Mutating a minibinder against an A-kinase anchor protein 7-like phosphoesterase

The target was the A-kinase anchor protein 7-like phosphoesterase domain-containing protein from Portuninae.

Target sequence: MKSHYAFVPLTTKCKEDLKEVQTMLLDDARNLNLRSSMVQDAHFTLSVYSIDKSKRKEGETEEQLIESVNELLKDFLQKRPPLELTFGGLGNFGTRMVFINLTNEEQLGTLRKDMNDLLQKEGIFITDNRFTPHVTLFREGSRRRFSKSSLTVQDLVSRKDIPPVTASPLTKIVFQKLRD

Starting binder sequence: SIEFLKSMTDFEMYLFLDSLINQMKELYHEYAHLSKDIEKRIEDIYDSLMPLIEIVEVIDPHVELTEKELETLDKTLKALAKLKEDIKREAGI

Predicted structure:
């Protein structure tokens, strides 16, 4: 069962630019019963993990696991060439989630693979290799149980007039529980 | 069947639940007027699906459903199949 994830925090400037994108799209998003995701929580998720406890020390606490893996990821990232998160157009997962794509998918994919190969030796592994690098902008609001929309999600994500988003340097990877 | 539901990845489950929820919205707009019984059954199925998709989409990425949650989904799908048959009869289609 998936229990943890690794994410990359975004800079303040990047978050400000994402807020401007949300503002520009807000009327269309509201038509689709979508709510803005909180920009202060904006992040890029690299992977989601399960834990093989047989590869972990007996009696390891959650805090010890988190601290150990974050130290490993810090060392891993320090040894790599600089990388930035760069932003492209809009995309969607089904009708309930709208996001902005990252454009450097191949470089991020290589980073992700190397990181996950390292973590697998430590009993921290993936069960799904799907990777669509993105930052979520809107999610379904559930405010109107059977609301009707005059737009489709494709109408929203086809927009080409979105403001630019400043690249965000990849300087930190954070390992955390999925839920408390 | 439960075996079918167990065979899905979490992303496939998300898209499946998303499709079912949109289907319930369509059934509501087209057929809820047929009777209070039909309207209530549409609402009940929708309300059963919403907690399930909210679990799957809690974090970006997705979360797996438990065996108990898959059993709930299976019961909901059976109720949906019965509802569709009753709608066909009452709407004359």
């Amino acid at each position: 069962m998936k229990s943890h994830y690794a994410f990359v925090p975004l800079t303040t400037k990047c978050k400000e630019d994402l807020k401007e994108v949300q503002t520009m799209l807000l009327d269309d998003a509201r038509n689709l019963n979508l709510r803005s995701s909180m920009v202060q929580d904006a992040h890029f998720t690299l992977s989601v993990y399960s834990i093989d406890k047989s590869k972990r020390k007996e009696g390891e606490t959650e805090e010890q696991l988190i601290e150990s893996v974050n130290e490993l990821l810090k060392d891993f990232l320090q040894k790599r060439p600089p990388l930035e998160l760069t932003f492209g157009g809009l995309g969607n997962f089904g009708t309930r989630m709208v996001f902005i794509n990252l454009t450097n998918e191949e470089q991020l994919g290589t980073l992700r693979k190397d990181m996950n190969d390292l973590l697998q030796k430590e009993g921290i592994f993936i069960t799904d290799n799907r990777f669509t690098p993105h930052v979520t902008l809107f999610r379904e609001g559930s405010r109107r149980r059977f609301s009707k929309s005059s737009l489709t999600v494709q109408d929203l994500v086809s927009r080409k007039d979105i403001p630019p988003v400043t690249a965000s340097p990849l300087t930190k990877i954070v390992f955390q529980k999925l839920r408390d | 069947s439960i075996e079918f539901l167990k065979s899905m990845t979490d992303f496939e489950m998300y898209l499946f639940l998303d499709s079912l929820i949109n289907q319930m919205k369509e059934l509501y707009h087209e057929y809820a007027h047929l009777s209070k019984d039909i309207e209530k059954r549409i609402e009940d199925i929708y309300d059963s699906l919403m907690p399930l998709i909210e679990i799957v989409e809690v974090i970006d990425p997705h979360v797996e459903l438990t065996e108990k949650e898959l059993e709930t989904l299976d019961k909901t799908l059976k109720a949906l199949a019965k509802l569709k048959e009753d709608i066909k009869r009452e709407a004359g289609i």

All complexes were modelled, so both the structures and the binding outcomes were predictions rather than measurements.

The first mutant, p.Glu43Met/p.Ile53Glu in binder helix 3, was a poorer predicted binder than the starting design. Met43 stayed against target Phe146 but exchanged Arg145 for Arg144. Glu53 formed a salt bridge with target Arg96, as did binder Asp18, while binder Glu57 lost its own, suggesting that the acids competed for one arginine. The starting design remained the current lead.

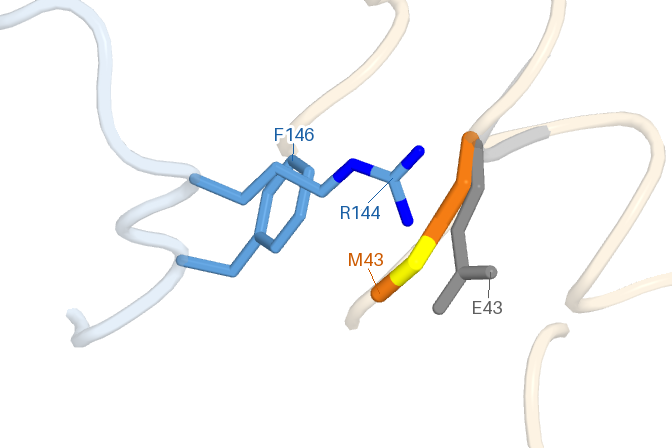
Binder p.Glu43Met beside target Arg144 and Phe146, with the old binder laid onto the new pose, the old side chain gray, the new one orange and target residues blue. Throughout, dashed lines are the polar contacts of just the one model drawn; some don't hold up in repeat predictions, and the text doesn't count them.

In helix 2, p.Phe11Glu/p.Tyr14Glu was predicted to be strongly deleterious. Both original rings had rested against target Phe93, with Phe11 also meeting target Arg130 and Tyr14 hydrogen bonding to the Phe93 backbone. The mutant could not be placed reliably, plausibly because carboxylates were poor partners for an aromatic surface.

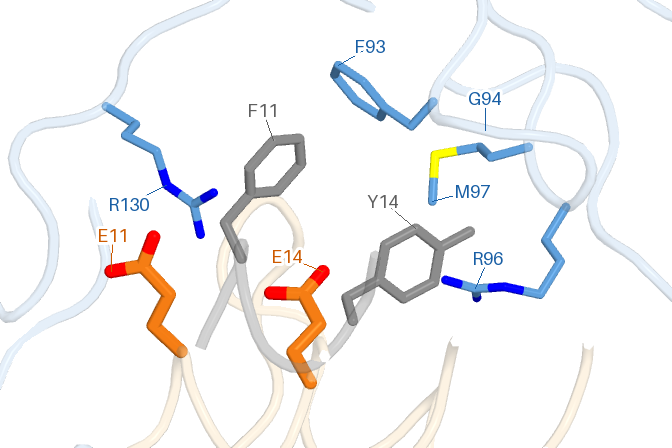
Binder p.Phe11Glu/p.Tyr14Glu with target Phe93, Gly94, Arg96, Met97 and Arg130.

With p.Ile21Glu/p.Ile42Phe, the modelled interaction got much weaker. Ile21 in helix 2 had only grazed target Arg96; Glu21 formed a salt bridge with it but also lay near target Glu140. Position 42 in helix 3 kept its contact with target Phe146. Charge repulsion or the bulkier ring may have outweighed the new bridge.

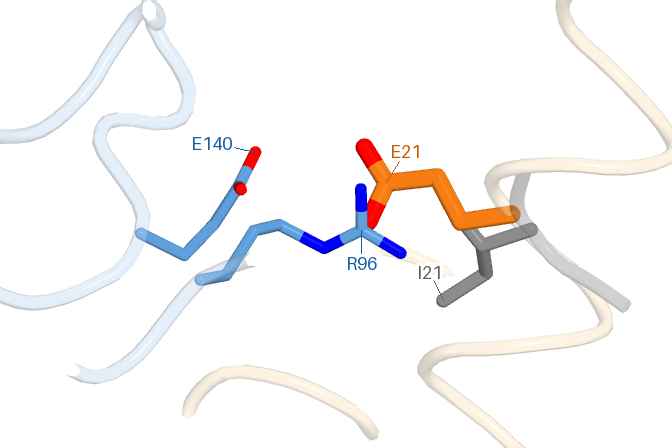
Binder p.Ile21Glu with target Arg96 and Glu140.

The loop mutation p.Pro61Val was predicted to be beneficial. Proline had made no lasting target contact, whereas valine lay against target Met97 and made a backbone hydrogen bond to Arg130. Binder Asp10, Tyr14 and Asp60 gained contacts with target Arg130, Arg96 and Thr45, respectively. Replacing proline frees a backbone amide and relaxes the chain, which may have let the loop settle. This mutant became the current lead.

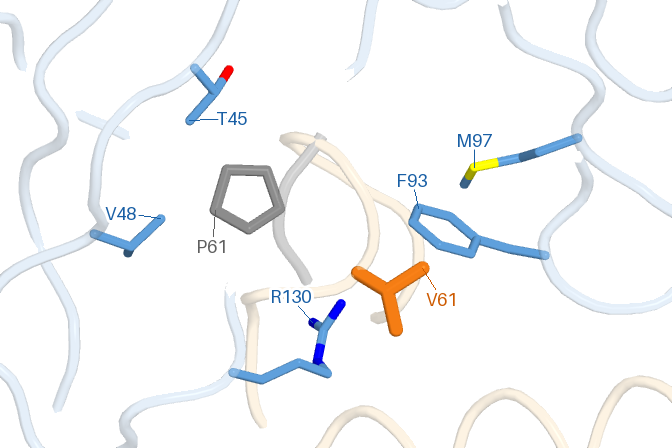
Binder p.Pro61Val among target Thr45, Val48, Phe93, Met97 and Arg130.

In the same loop, p.Val58Ile was predicted to be neutral. Valine had lacked a steady partner, and isoleucine merely brushed target Leu178 and Arg179, while the recent gains at binder Tyr14 and Asp60 disappeared. The extra methylene seemed to offer little and was not kept.

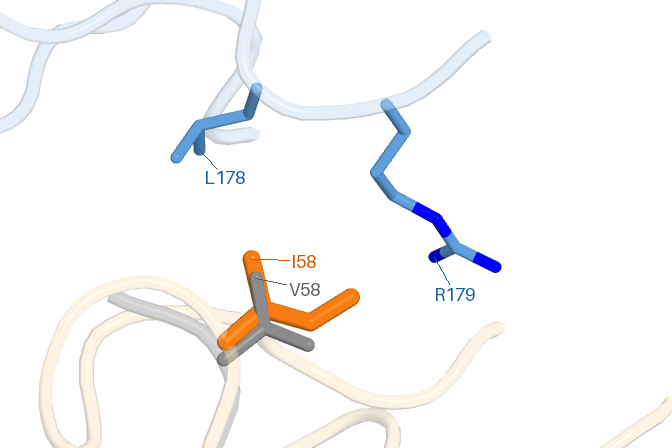
Binder p.Val58Ile near target Leu178 and Arg179.

The helix 2 mutation p.Tyr28Phe left the modelled interaction about the same. Either ring sat against target Phe146, suggesting that the hydroxyl was dispensable. The current lead retained tyrosine.

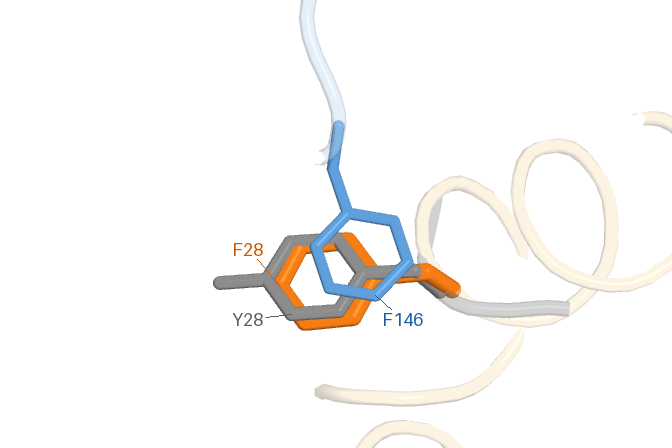
Binder p.Tyr28Phe beside target Phe146.

Mutant p.Phe11Trp/p.Asp18Gln was predicted to bind far more weakly and gave no dependable binding geometry. Asp18 in helix 2 had fitted against target Gly94, Thr95 and Arg96, hydrogen bonding to both the backbone and side chain of Thr95. The longer glutamine may have disrupted this fit, or tryptophan may have crowded target Phe93 and Arg130; the effects were not separated.

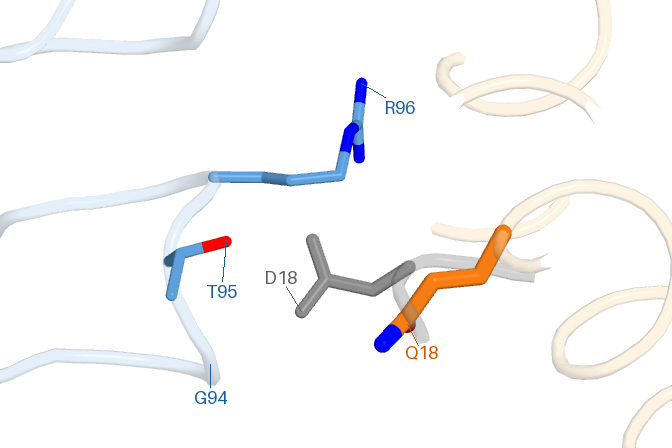
Binder p.Asp18Gln with target Gly94, Thr95 and Arg96.

Next, p.Tyr14Leu/p.Glu69Ser gave a much poorer predicted binder, whose position on the target was uncertain. Tyr14 had contacted target Phe93 and Arg96, and leucine could supply neither its ring nor its hydrogen-bonding hydroxyl. Glu69 in helix 4 had no stable target contact, making the tyrosine loss the likelier, though unproven, cause.

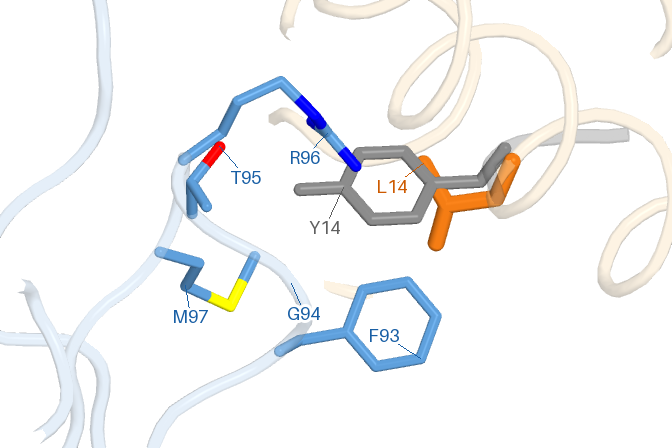
Binder p.Tyr14Leu alongside the target segment from Phe93 to Met97.

Mutant p.His62Phe/p.Lys68Glu was predicted to bind more tightly. Loop position 62 kept its backbone hydrogen bond to target Lys2, but traded target Val48 for Phe93, Met97 and Arg130. Binder Val61 shifted from target Met97 to Thr45 and Val48, and binder Ile59 gained a backbone hydrogen bond to target Arg139. The more hydrophobic ring probably suited its new surroundings, although an indirect contribution from position 68 in helix 4, which had no steady target partner, could not be excluded. Both mutations joined p.Pro61Val in the current lead.

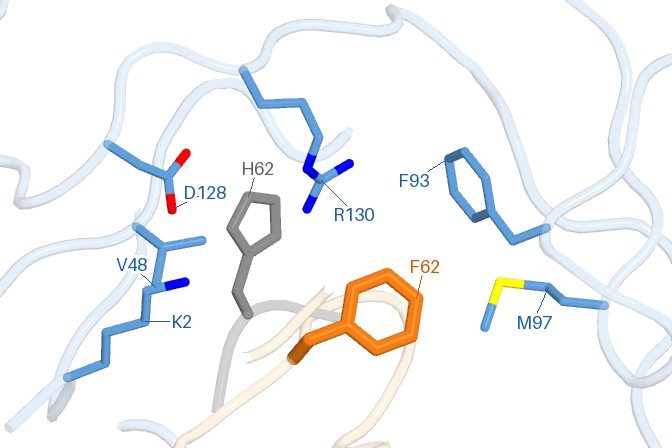
Binder p.His62Phe among target Lys2, Val48, Phe93, Met97, Asp128 and Arg130.

The modelled interaction weakened with p.Ser19Gly/p.Ile59His. In the loop, His59 stayed against target Tyr5 and added contacts with Leu178, but its backbone bonded to target His43 and Thr45 instead of Arg139. Binder Tyr14 and Glu57 lost interactions with target Arg96. Position 19 made no consistent target contact, though glycine could have loosened helix 2.

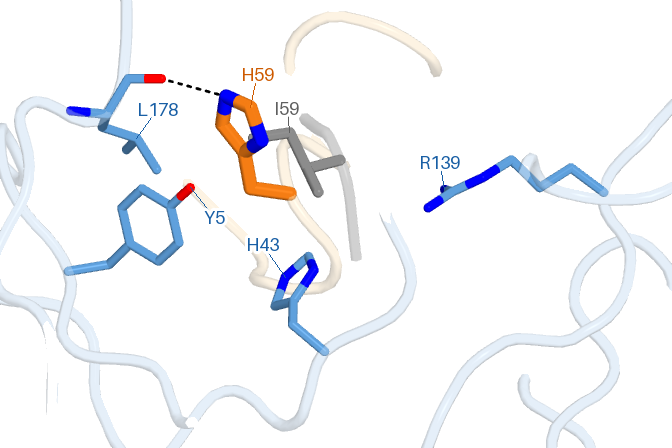
Binder p.Ile59His with target Tyr5, His43, Arg139 and Leu178.

The pair p.Met50Glu/p.Ala81Glu was predicted to be highly deleterious. Position 50 in helix 3 went from skimming target Arg96 to skimming Ser142, and position 81 in helix 4 had no regular partner before or after. Binder Tyr46 lost its hydrogen bond to the target Arg145 backbone, but the contacts did not explain so large an effect.

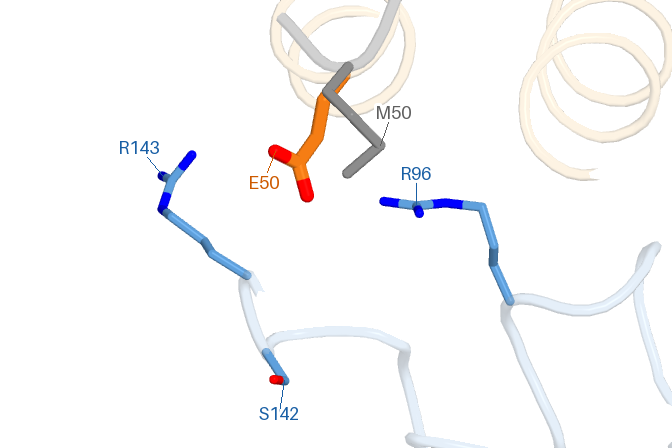
Binder p.Met50Glu near target Arg96, Ser142 and Arg143.

Mutant p.Phe11Glu/p.Met50Glu was a far poorer predicted binder than the current lead. Glu11 formed a salt bridge with target Arg130 but gave up Phe93, while Glu50 found no lasting partner. The lost aromatic contact was a plausible cause, though either mutation could have contributed.

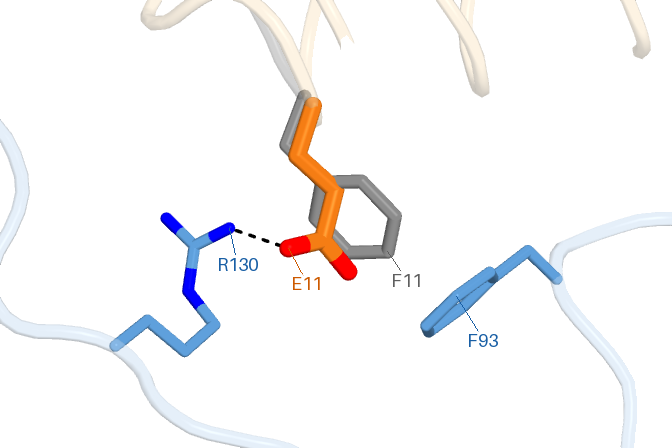
Binder p.Phe11Glu with target Phe93 and Arg130.

For p.Phe11Glu/p.Leu77Ala, predicted binding was much weaker. Here Glu11 made only glancing contact with target Phe93, Asp128 and Arg130. Neither residue at position 77 in helix 4 engaged the target steadily, although shortening leucine might have disturbed the binder's own packing.

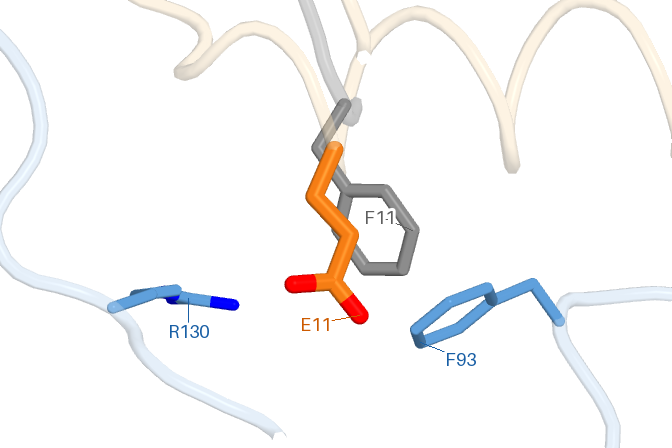
Target Phe93 and Arg130 around binder p.Phe11Glu.

The single mutation p.Ile21Met was predicted to be deleterious. Ile21 had no persistent target contact in the current lead, and methionine only just reached target Arg96. Binder Glu43 and Tyr46 each lost an interaction with target Arg145, and binder Val61 left target Leu178. Together with the earlier glutamate mutant, this suggested that isoleucine might help position the helices.

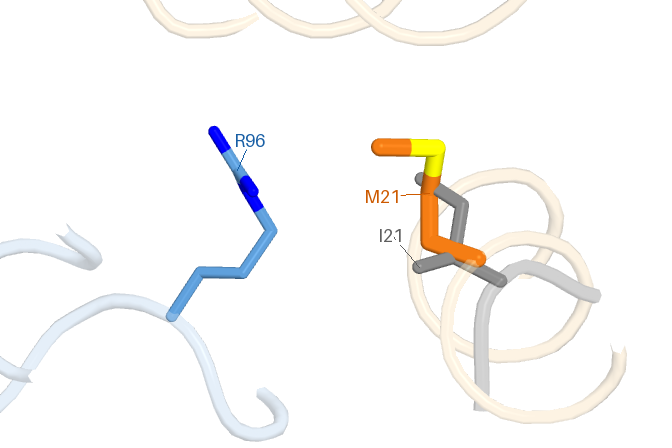
Binder p.Ile21Met near target Arg96.

On its own, p.Phe11Glu made the modelled interaction far weaker. Glu11 formed a salt bridge with target Arg130, but the ring's packing against Phe93 and Arg130 was gone, and binder Phe62 also lost contact with that arginine. This mutation alone thus sufficed for a large predicted loss, apparently because a charge pair could not replace the aromatic packing.

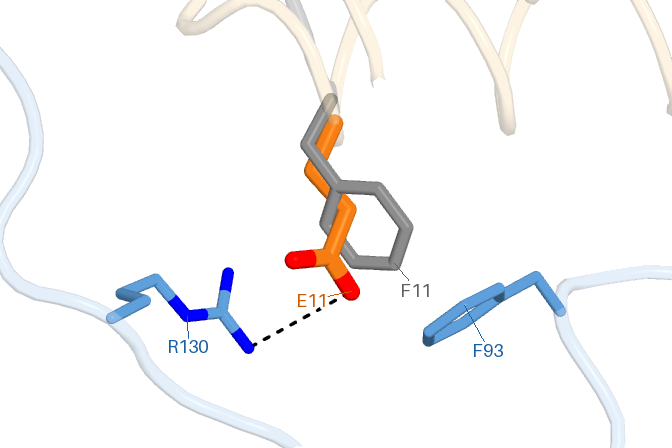
Binder p.Phe11Glu beside target Phe93 and Arg130.

Tested singly, p.Ile59His was predicted to bind more weakly. His59 hydrogen bonded to target Tyr5 and the Leu178 backbone, and its own backbone again switched from target Arg139 to His43 and Thr45. Binder Tyr14 again lost target Arg96. In both histidine mutants, the added polar bonds seemed to come at the cost of the fit elsewhere.

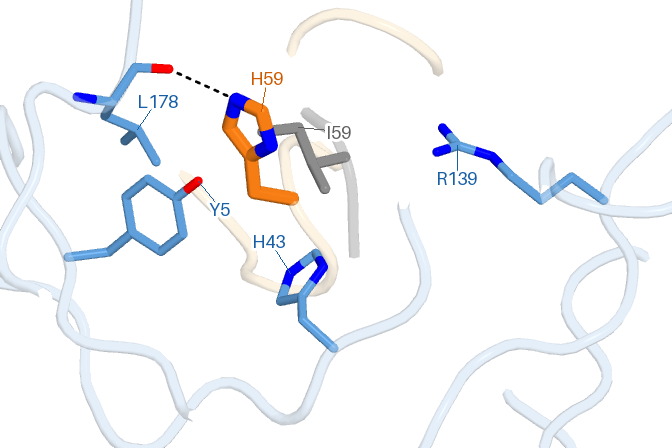
Target Tyr5, His43, Arg139 and Leu178 around binder p.Ile59His.

The best design overall was p.Pro61Val/p.His62Phe/p.Lys68Glu, a far better predicted binder than the start, with a confidently modelled interface.

Final binder sequence: SIEFLKSMTDFEMYLFLDSLINQMKELYHEYAHLSKDIEKRIEDIYDSLMPLIEIVEVIDVFVELTEEELETLDKTLKALAKLKEDIKREAGI

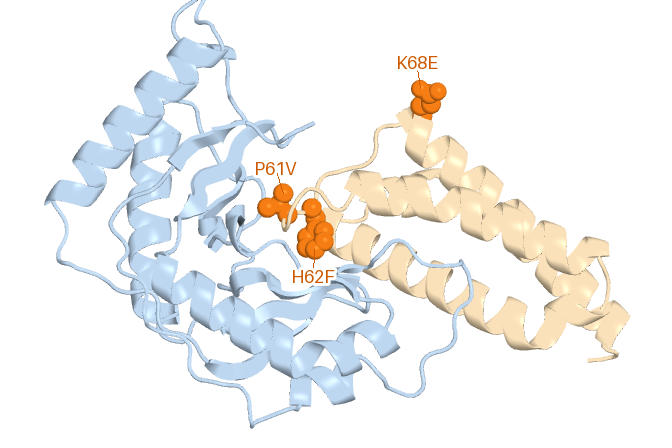
The whole final complex, with the target pale blue, the binder pale orange and side chains that differ from the start as orange spheres.

The predictions favored aromatic binder side chains at 11, 14 and 62 around target Phe93, with the clearest evidence for Phe11. In the binder loop, they preferred valine to proline at 61 and isoleucine to histidine at 59, flanking an Asp60 that hydrogen bonded to target His43, Thr45 and His134. Binder Asp18 and Asn22 supplied hydrogen bonds to target Thr95. Binder Tyr28, His29, Ile42 and Tyr46 surrounded target Phe146, and phenylalanine served about equally at 28. Binder acids met the target's basic residues: Asp10 with Lys2, Glu43 and Asp47 with Arg145, and Glu57 with Arg96 and Arg139. Many of these positions were never varied, so their roles rested on modelled contacts alone.

The predictions disfavored glutamate at binder position 11, methionine at 21, and the combinations that replaced Tyr14 or Asp18 or added acids at 21, 50 or 53. Overall, they favored preserving hydrophobic packing and the fit of the loop over adding salt bridges or hydrogen bonds at their expense.